Student: The target is a response regulator receiver protein from Chloroflexineae, perhaps one domain of it. The nanobody covers a face built from helices, a strand and a loop. These are the two starting sequences.
Target: MTTFDILLIEDSPSQALQFRLMLEQAGYRVQVAGTGMEGWRAASVLKPRMILLDIDLPGLDGFQVLSRLKRDRATKGTPVVMLTHRDHVSSVQRAIDLGADDYLFKDDAAVALLPVVEQAMALAQVAHA
Starting nanobody: QVQLVESGGGSVQAGGSLRLSCAASGYTLSSYNIGWFRQAPGKEREGVAALSRGGLVTYYADSVKGRFTVSLDNAKNTVYLQMNSLKPEDTALYYCAARAAGSGLLRNPEGADYWGQGTQVTVSA

Predicted structure:
């Protein structure tokens, strides 16, 4: 049974739609979760090939989601790319230190989204063995 | 055209330290995503550390985290890899690499636009 390629954890419906359309146009199957709790549960159940995770989420925030993903045996091997605004660069380093695999500034998505996703997918493929 | 030159390699006993340098001519290194890679005989080239454009974000592979530090000296247009508590397993040819495009980290060799020639690091027991 095939799983979704990308779990996008993003609370803004308009931003989620924008990212989803870009990813689907490139041929990826995308599932969206609008809260941190929904995203954590979906990652455990769907077992996506990678996760795009917004740092700014209501309730269980992006750092808390990241920490849970990287502690849980079922999800710790799944690459996580953080989505953030450029003015939160100090939060990016914290996320990388907690185990995030890469980052993307949201205002850079037109140029960098697909290359960052492709690198994350490649890292997962090497780790599969 | 970007040309990268690594230096600072050599032989050291386990527990020792070395500092590698990556210098460029013709371009400002802070405008690039920089990655440090290594290749031991018979193995694939692997990413060990990365420094994002502007020097804002650093990444380290688990095997070197806590022992290696990547940094940028803008005045000297040089990126450094400080390697402490070296182990025989760190023996390899070390390369710096650069990528001009986008945000993110340069962690895979396939993403690099430019490569240096490499500098040998040998760690004896």
């Amino acid at each position: 049974m095939t799983t979704f390629d990308i779990l996008l954890i993003e609370d803004s419906p308009s931003q989620a739609l924008q990212f989803r359309l870009m990813l689907e146009q490139a041929g990826y199957r995308v599932q969206v979760a609008g809260t941190g709790m929904e995203g954590w549960r979906a990652a455990s159940v769907l077992k996506p090939r990678m996760i795009l995770l917004d740092i700014d989420l209501p309730g269980l925030d992006g750092f808390q989601v990241l920490s849970r993903l990287k502690r849980d045996r079922a999800t710790k091997g799944t690459p996580v790319v953080m989505l953030t605004h450029r003015d939160h660069v100090s939060s990016v380093q914290r996320a990388i230190d907690l185990g995030a695999d890469d980052y993307l500034f949201k205002d850079d998505a037109a140029v960098a989204l697909l290359p960052v996703v492709e690198q994350a997918m490649a890292l997962a493929q090497v780790a599969h063995a | 055209q970007v040309q990268l030159v690594e230096s600072g390699g050599g032989s050291v006993q386990a527990g020792g330290s070395l500092r590698l340098s990556c210098a460029a001519s013709g371009y400002t290194l802070s405008s690039y995503n920089i990655g440090w890679f290594r290749q031991a005989p018979g193995k694939e080239r692997e990413g060990v550390a990365a420094l994002s454009r502007g020097g804002l974000v650093t990444y380290y592979a688990d095997s070197v985290k806590g022992r290696f530090t990547v940094s940028l000296d803008n005045a000297k247009n040089t990126v450094y890899l400080q390697m402490n508590s070296l182990k025989p397993e760190d023996t390899a040819l070390y390369y710096c690499a650069a990528r001009a495009a986008g945000s993110g980290l340069l962690r895979n060799p396939e993403g690099a636009d430019y490569w240096g020639q490499g500098t040998q690091v040998t760690v004896s027991a």
What does that surface offer a binder?

Tutor: Numbers here run sequentially along each chain. On the target, Val89, Val92, Gln93 and Ile96 form a mostly nonpolar helical patch. Asp102, Tyr103 and Phe105 lie on strands, and Pro115 to Leu123 belong to another helical stretch. Asp101 and Asp108 add negative charge. The nanobody's CDR2 meets the first patch and Tyr103, while its CDR3 covers the rest. Structures and outcomes alike are computed: each verdict on binding rests on a score for a predicted interface, not on a measurement. I call the best design so far the parent.

Student: The first variant has Ser52Arg in CDR2, plus Ser103Gly and Gly104Ala in CDR3. How does it do?

Tutor: It ranks far lower, so the parent stays. In the parent, Ser52 packs against the target's Tyr103. Ser103 packs against Tyr103 and Phe105, and hydrogen-bonds to Asp108 through both backbone and side chain. Gly104 only grazes Asp102 and Tyr103. The variant's model gives no dependable pose, so its new contacts can't be read. Glycine lacks the hydroxyl that serine offers Asp108, a likely loss, but three swaps came together and none can be blamed alone.

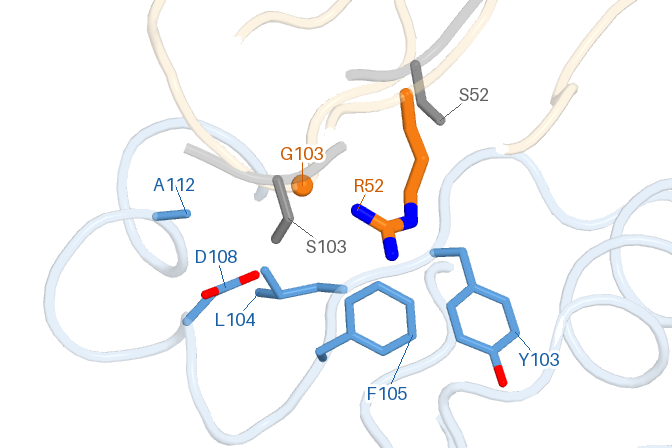
Close-up of Ser103Gly and Ser52Arg near target residues Tyr103, Phe105 and Asp108, with the old side chains gray, the new ones orange and the target's residues blue. Each close-up shows one of several predicted models, with close polar atoms joined by dashes; some don't hold up in repeat predictions, and the text doesn't count them.

Student: Next, on the same parent: Thr58Arg in CDR2, with Leu105Phe and Asn108Pro in CDR3?

Tutor: The modelled interface deteriorates badly, and the parent is kept. Thr58 makes a backbone hydrogen bond to the target's Gln93. Leu105 makes backbone bonds to Asp102 and Gln119 and packs on Asp102 and Tyr103, while Asn108 packs on Gln119. None of this can be traced in the variant, whose placement is unreliable. Arginine and phenylalanine are bulkier than what they replace, so crowding is possible, though the trio hides which swap matters.

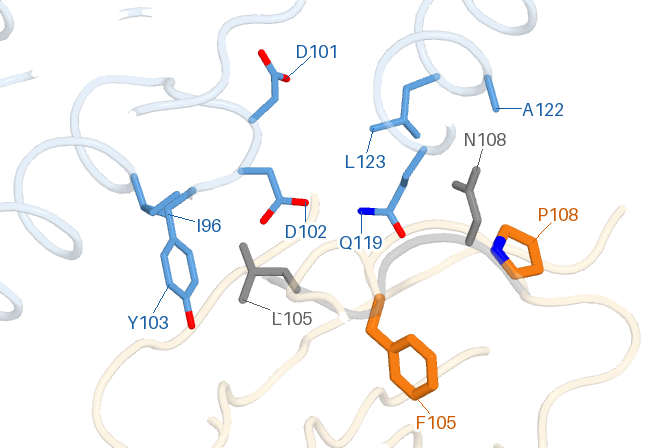
Close-up of Leu105Phe and Asn108Pro, the variant laid onto the earlier design's pose, with target residues Asp102, Tyr103 and Gln119.

Student: What about Thr58Ile in CDR2 with Gly102Asn and Leu106Ile in CDR3?

Tutor: This variant is strongly disfavored by the calculation, and the parent stands. Thr58 contributes that backbone bond to Gln93. Gly102 lies lightly against the target's Asp108, Val111 and Ala112, and Leu106 brushes Gln119. The model again fails to settle on a believable pose. Such light contacts don't explain so large a drop.

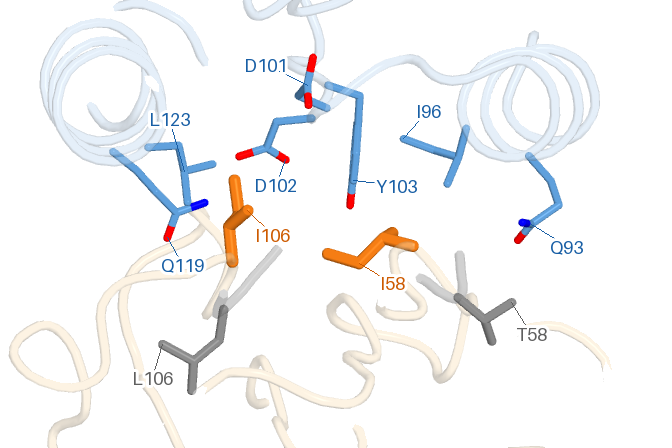
Close-up of Thr58Ile and Leu106Ile, the variant laid onto the earlier design's pose, with target residues Gln93, Ile96 and Gln119.

Student: And three swaps within CDR3: Ser103Thr, Arg107Trp and Asn108Arg?

Tutor: They are predicted to destabilize the complex severely, so nothing is carried forward. The parent's Arg107 forms a salt bridge with the target's Asp101, and its side chain also hydrogen-bonds to that residue's backbone. It packs on Leu123 too, and its own backbone bonds to Gln119. Ser103 holds Asp108, and Asn108 packs on Gln119. The new arrangement is too uncertain to interpret. Tryptophan has no positive charge to pair with Asp101, which probably hurts, but the other two swaps may share the blame.

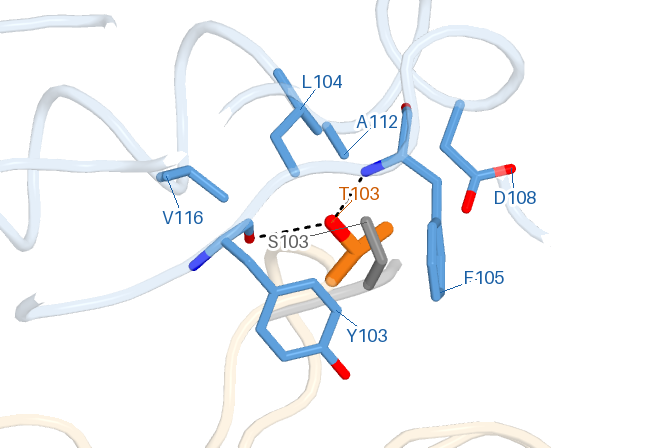
Close-up of Ser103Thr near target residues Tyr103, Phe105 and Asp108.

Student: Then Gly102Ser, Leu105Glu and Arg107Gln, also in CDR3?

Tutor: Affinity is expected to fall sharply, and the parent remains. Leu105 packs on the target's Asp102 and Tyr103, Arg107 pairs with Asp101, and Gly102 makes only light contact. No trustworthy pose emerges for the variant. Glutamate would put a negative charge in an area already rich in aspartate, so repulsion is a reasonable inference. The effect of each swap remains unseparated.

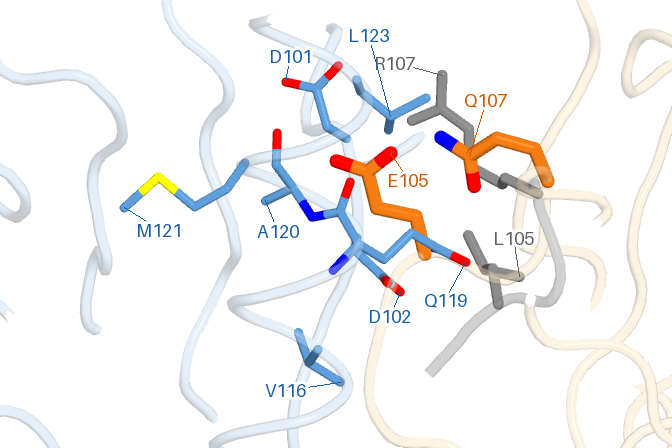
Close-up of Leu105Glu and Arg107Gln, the variant laid onto the earlier design's pose, with target residues Asp101, Asp102 and Gln119.

Student: Now Ser52Ala and Leu56Tyr in CDR2, with Gly104Met in CDR3?

Tutor: It ranks far lower, and the parent is unchanged. This time there is a model to read, and the binder has shifted. Ala52 packs on the target's Phe105 instead of Tyr103. Tyr56 packs on Arg86 as well as Val89, the residue Leu56 already touched. Met104 still only skims Tyr103. The binder's Arg53 gains a salt bridge with Asp108 but sits close to Arg86, which has the same charge. Meanwhile Val57 loses Val92 and Tyr103, and Thr58 trades its backbone bond to Gln93 for packing on Val92. The lost nonpolar packing by Val57 may outweigh the gains, but no single swap can be held responsible.

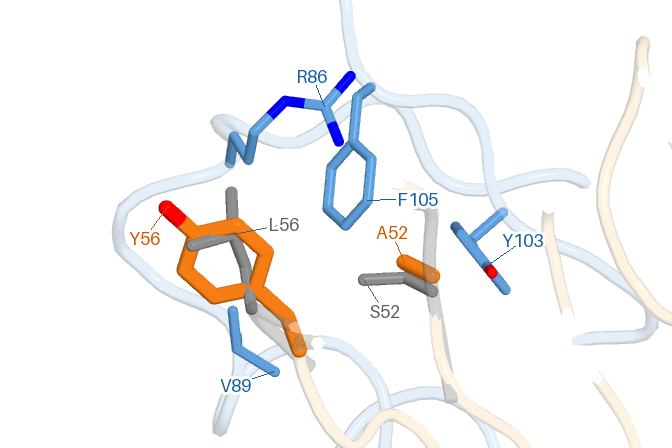
Close-up of Leu56Tyr and Ser52Ala, the old binder laid onto the new pose, with target residues Arg86, Val89, Tyr103 and Phe105.

Student: How about Gly102Ser, Gly104Asn and Asn108Ala in CDR3?

Tutor: The calculation disfavors this variant heavily, and the parent is retained. Both glycines make only slight contact with the target, while Asn108 packs on Gln119. The variant has no pose firm enough to compare. Alanine is smaller than asparagine and may cover less of Gln119, but that alone hardly accounts for the size of the fall.

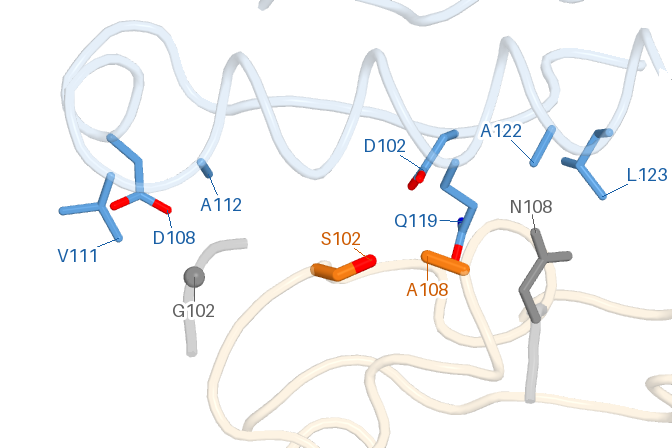
Close-up of Asn108Ala and Gly102Ser, the variant laid onto the earlier design's pose, with target residues Asp108, Ala112 and Gln119.

Student: And Arg99His, Ser103Ala and Leu105Pro, again in CDR3?

Tutor: The modelled interface becomes much worse, so the parent holds. Arg99 merely touches the target's Gln119, but Ser103 and Leu105 supply the hydrogen bonds and packing described earlier. The variant's position on the target can't be relied on. Alanine has no hydroxyl for Asp108, a plausible part of the loss, though the swaps are not separated.

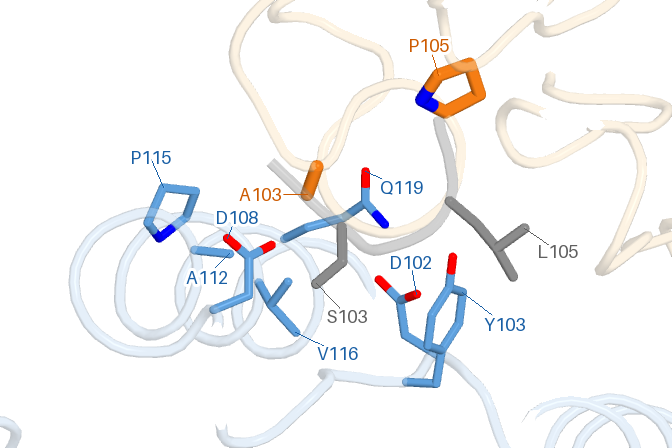
Close-up of Ser103Ala and Leu105Pro, the variant laid onto the earlier design's pose, with target residues Asp102, Tyr103, Asp108 and Gln119.

Student: Here is a single swap, Gly111Tyr, in CDR3. What does it do?

Tutor: It ranks lower, by a clear margin, and the parent stays. Gly111 has no steady contact with the target, whereas Tyr111 packs on Glu118 and Gln119. Ser103 also gains packing on Leu104, while Leu105 loses its packing on Asp102. The contacts don't really explain the verdict: a larger side chain with new contacts is still disfavored in this background.

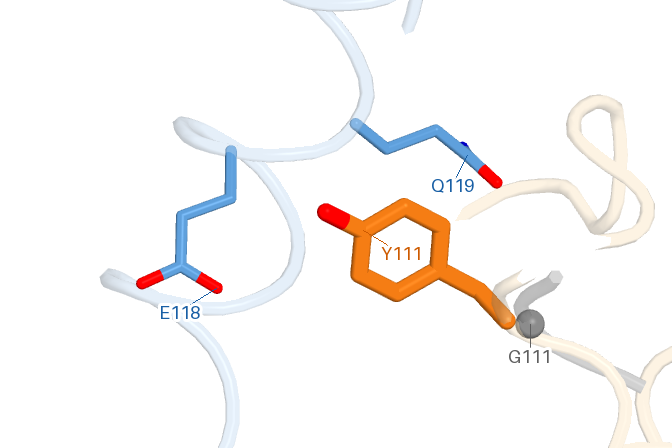
Close-up of Gly111Tyr with target residues Glu118 and Gln119.

Student: Another single swap, Ser103Met?

Tutor: It is predicted to destabilize the complex strongly, and the parent is kept. Met103 packs on the target's Pro115, but both hydrogen bonds to Asp108 and the packing on Tyr103 and Phe105 are gone. Arg99 gains a hydrogen bond to Gln119, while Arg107 loses its backbone bond there. The likely reason is that a nonpolar side chain can't replace serine's polar partnership with a charged aspartate. With only one swap, the drop belongs to it.

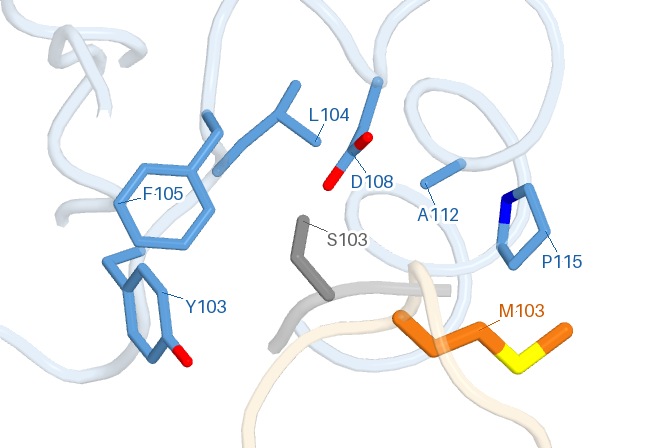
Close-up of Ser103Met with target residues Tyr103, Phe105, Asp108 and Pro115.

Student: And Asn108His, on its own?

Tutor: The modelled interface improves, so this variant becomes the parent. Asn108 packs only on the target's Gln119. His108 packs there and on Ala122 and Leu123, and its backbone hydrogen-bonds to Gln119. The larger ring probably covers more of this largely nonpolar spot, and the gain belongs to this swap alone.

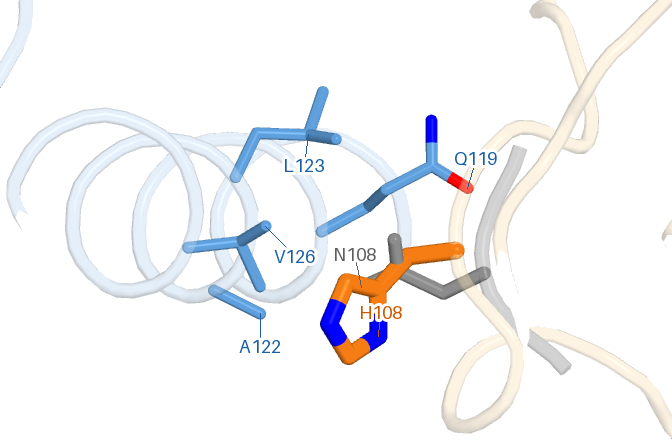
Close-up of Asn108His with target residues Gln119, Ala122 and Leu123.

Student: With His108 in the parent, what follows from Asn33Ser in CDR1, Thr58Ser in CDR2 and Arg107Lys in CDR3?

Tutor: Affinity is expected to drop by a large amount, and the His108 parent stays. Residue 33 has no steady target contact before or after. Ser58 keeps the backbone bond to Gln93 but loses the one made by threonine's side chain. Lys107 still bonds to Asp101's backbone, and its own backbone to Gln119, yet the salt bridge to Asp101 and the packing on Asp101 and Leu123 disappear. Elsewhere Val57 gains Gln93 and Leu105 loses Asp102. Losing the salt bridge is the likeliest cost, which suggests that positive charge alone isn't enough, but the swaps were made together.

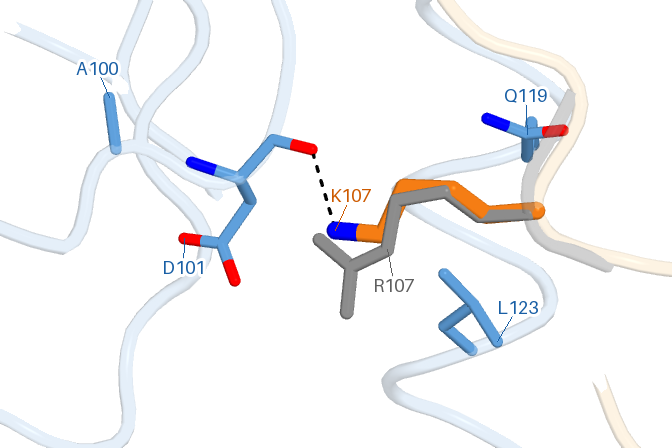
Close-up of Arg107Lys with target residues Asp101, Gln119 and Leu123.

Student: Then Val57Ile and Thr58Ser in CDR2, with Gly111Tyr in CDR3?

Tutor: This one is favored by the calculation and becomes the new parent. Val57 packs on the target's Val92 and Tyr103, and Ile57 adds Val89 and Gln93. Ser58 retains only the backbone bond to Gln93. Tyr111 packs on Glu118, Gln119 and Ala122, and its side chain hydrogen-bonds to Glu118's backbone. Ser103 gains Leu104 and packing on Asp108 but loses Phe105, and Leu105 loses Asp102. Isoleucine's extra nonpolar bulk plausibly suits the helix. Tyr111 was disfavored alone in an earlier background, so its value seems to depend on context, and the credit can't be divided.

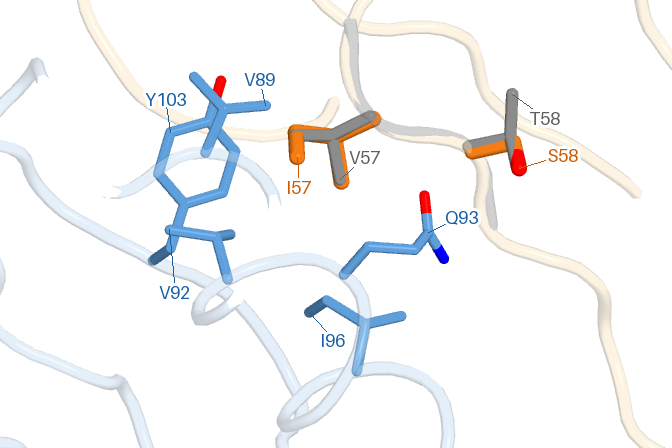
Close-up of Val57Ile and Thr58Ser with target residues Val89, Val92, Gln93 and Tyr103.

Student: From that parent, what about Ser52Gly, Ser58Thr and Ser103Arg?

Tutor: It ranks lower, and the parent stays. Ser103 has been hydrogen-bonding to the target's Asp108 and Phe105's backbone while packing on Tyr103, Leu104 and Asp108. Arg103 replaces all that with packing on Pro115. Gly52 barely reaches Tyr103, Thr58 keeps the backbone bond to Gln93, and Arg107 gains packing on Asp101. Arginine is probably too large to reproduce serine's compact contacts, although the other swaps may contribute.

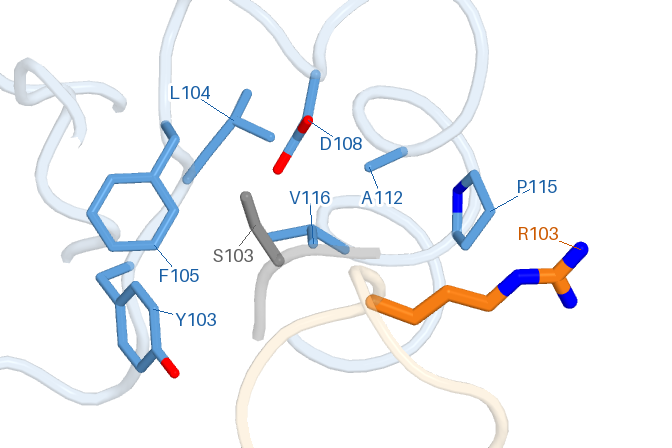
Close-up of Ser103Arg with target residues Tyr103, Phe105, Asp108 and Pro115.

Student: And Ser52Asp in CDR2, alone?

Tutor: The calculation sees essentially no difference, so the parent isn't replaced. Asp52 still packs on the target's Tyr103 and adds a hydrogen bond to it, and Ser103 regains packing on Phe105. The cost of placing a charge at the interface may cancel the benefit, though the contacts themselves don't show it.

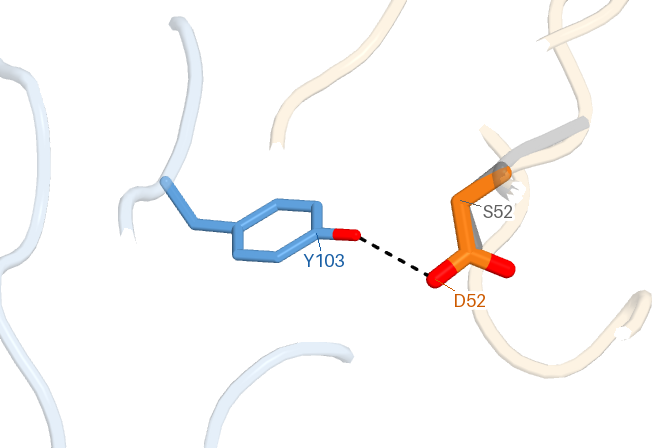
Close-up of Ser52Asp with target residue Tyr103.

Student: Next, Tyr32Leu in CDR1 with Ser103Arg and His108Val in CDR3?

Tutor: The modelled interface deteriorates, and the parent remains. Residue 32 has no steady target contact either way. Val108 preserves His108's backbone bond to Gln119 and its packing on Gln119, Ala122 and Leu123. Arg103, however, only grazes Ala112 and Val116, giving up serine's bonds to Asp108. Leu105 regains Asp102, while Ile57 loses Val89 and Tyr111 loses Ala122. The bulky replacement at 103 is the likeliest cause, but it isn't isolated.

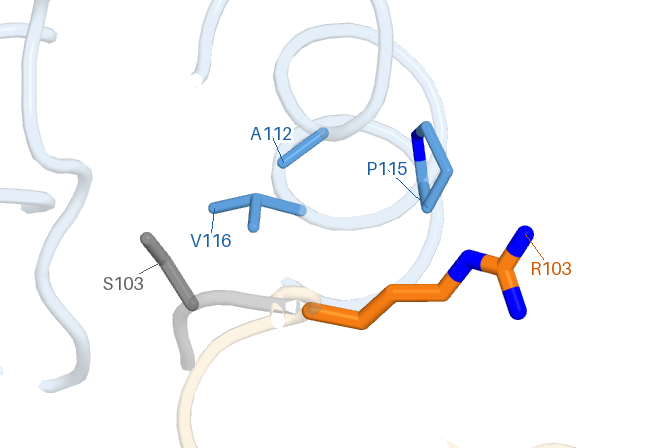
Close-up of Ser103Arg, the old binder laid onto the new pose, with target residues Ala112, Pro115 and Val116.

Student: What if Asn33Ala in CDR1 comes with Gly102Tyr and His108Val in CDR3?

Tutor: It is predicted to stabilize the complex and becomes the parent. Gly102 only skimmed the target, but Tyr102 hydrogen-bonds to Asp102 and packs on Pro115 and Val116. Val108 keeps its packing on Gln119, Ala122 and Leu123 without the backbone bond. Ala33, like Asn33, makes no steady contact. Ser52 gains a hydrogen bond to Tyr103, Leu56 gains Phe105, and Ile57 exchanges Val89 for Ile96. Ser103 loses packing on Tyr103 and Leu104. Tyrosine, aromatic with a polar hydroxyl, plausibly suits this mixed spot, but the gain belongs to the trio.

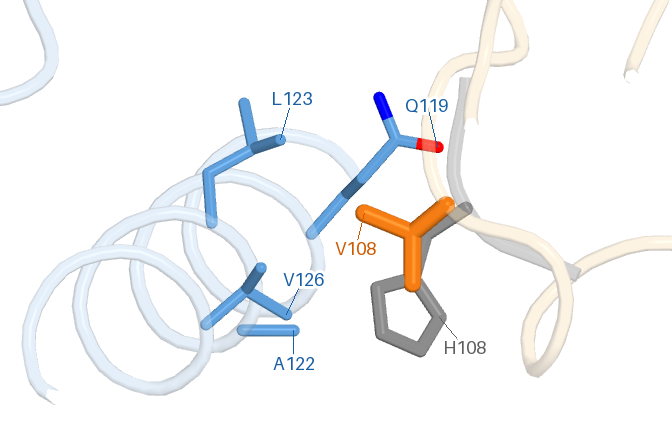
Close-up of His108Val with target residues Gln119, Ala122 and Leu123.

Student: And from there, Ser58Thr in CDR2 with Arg99Lys and Val108Asn in CDR3?

Tutor: It ranks far lower, so the parent stays. Thr58 keeps the backbone bond to Gln93. Lys99 loses the hydrogen bond that Arg99 makes to Gln119, and Asn108 packs on Gln119 alone, giving up Ala122 and Leu123. Tyr102 gains a bond to Gln119, but Leu56 loses Phe105. Polar asparagine probably suits the nonpolar pair less well than valine, though the cause is shared among three swaps.

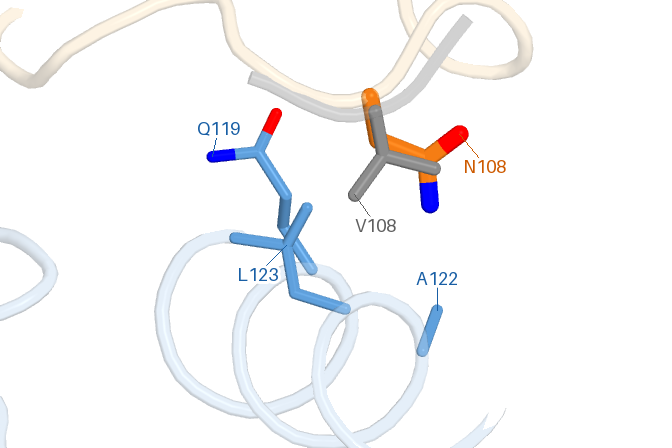
Close-up of Val108Asn with target residues Gln119, Ala122 and Leu123.

Student: Which design comes out best overall?

Tutor: The parent with Ala33, Ile57, Ser58, Tyr102, Val108 and Tyr111. It ranks far higher than the starting design, and its interface is confidently predicted, though whether it really binds is unknown.
Final nanobody: QVQLVESGGGSVQAGGSLRLSCAASGYTLSSYAIGWFRQAPGKEREGVAALSRGGLISYYADSVKGRFTVSLDNAKNTVYLQMNSLKPEDTALYYCAARAAYSGLLRVPEYADYWGQGTQVTVSA

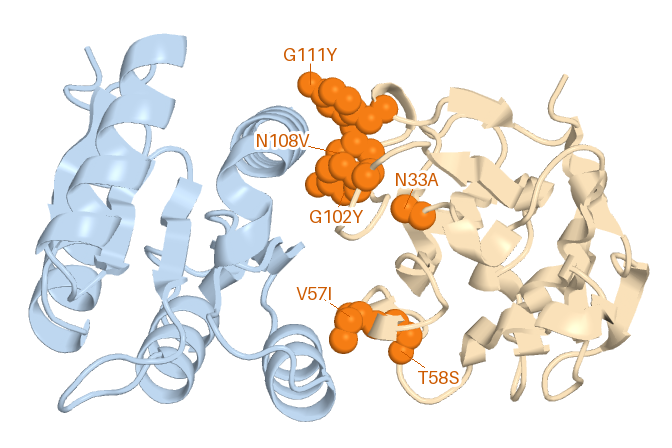
The whole final complex, with the target pale blue, the binder pale orange and the side chains that differ from the start as orange spheres.

Student: So what does this target want from a binder?

Tutor: The predictions favor a compact, polar Ser103 facing Asp108 and the nearby strand. Every replacement there falls in rank, and methionine does so alone. They favor Arg107 for Asp101: tryptophan, glutamine and lysine all appear in failed variants, though never alone. Leu105 looks worth keeping, since phenylalanine, glutamate and proline each sit in failed groups.

At 108, a side chain that covers Gln119, Ala122 and Leu123 is favored. Histidine helps by itself, while valine appears in one better and one worse group. In CDR2, nonpolar Ile57 suits the helical patch, and small residues suit 52 and 58, where the backbone bond to Gln93 matters more than side-chain size. Tyr102 and Tyr111 add aromatic contact with the second helical stretch, but neither earns credit alone, and Tyr111 depends on its background.

What to avoid, with less certainty because most of these swaps came in groups, is bulk at 52 or 103, negative charge at 105, and loss of the arginine at 107.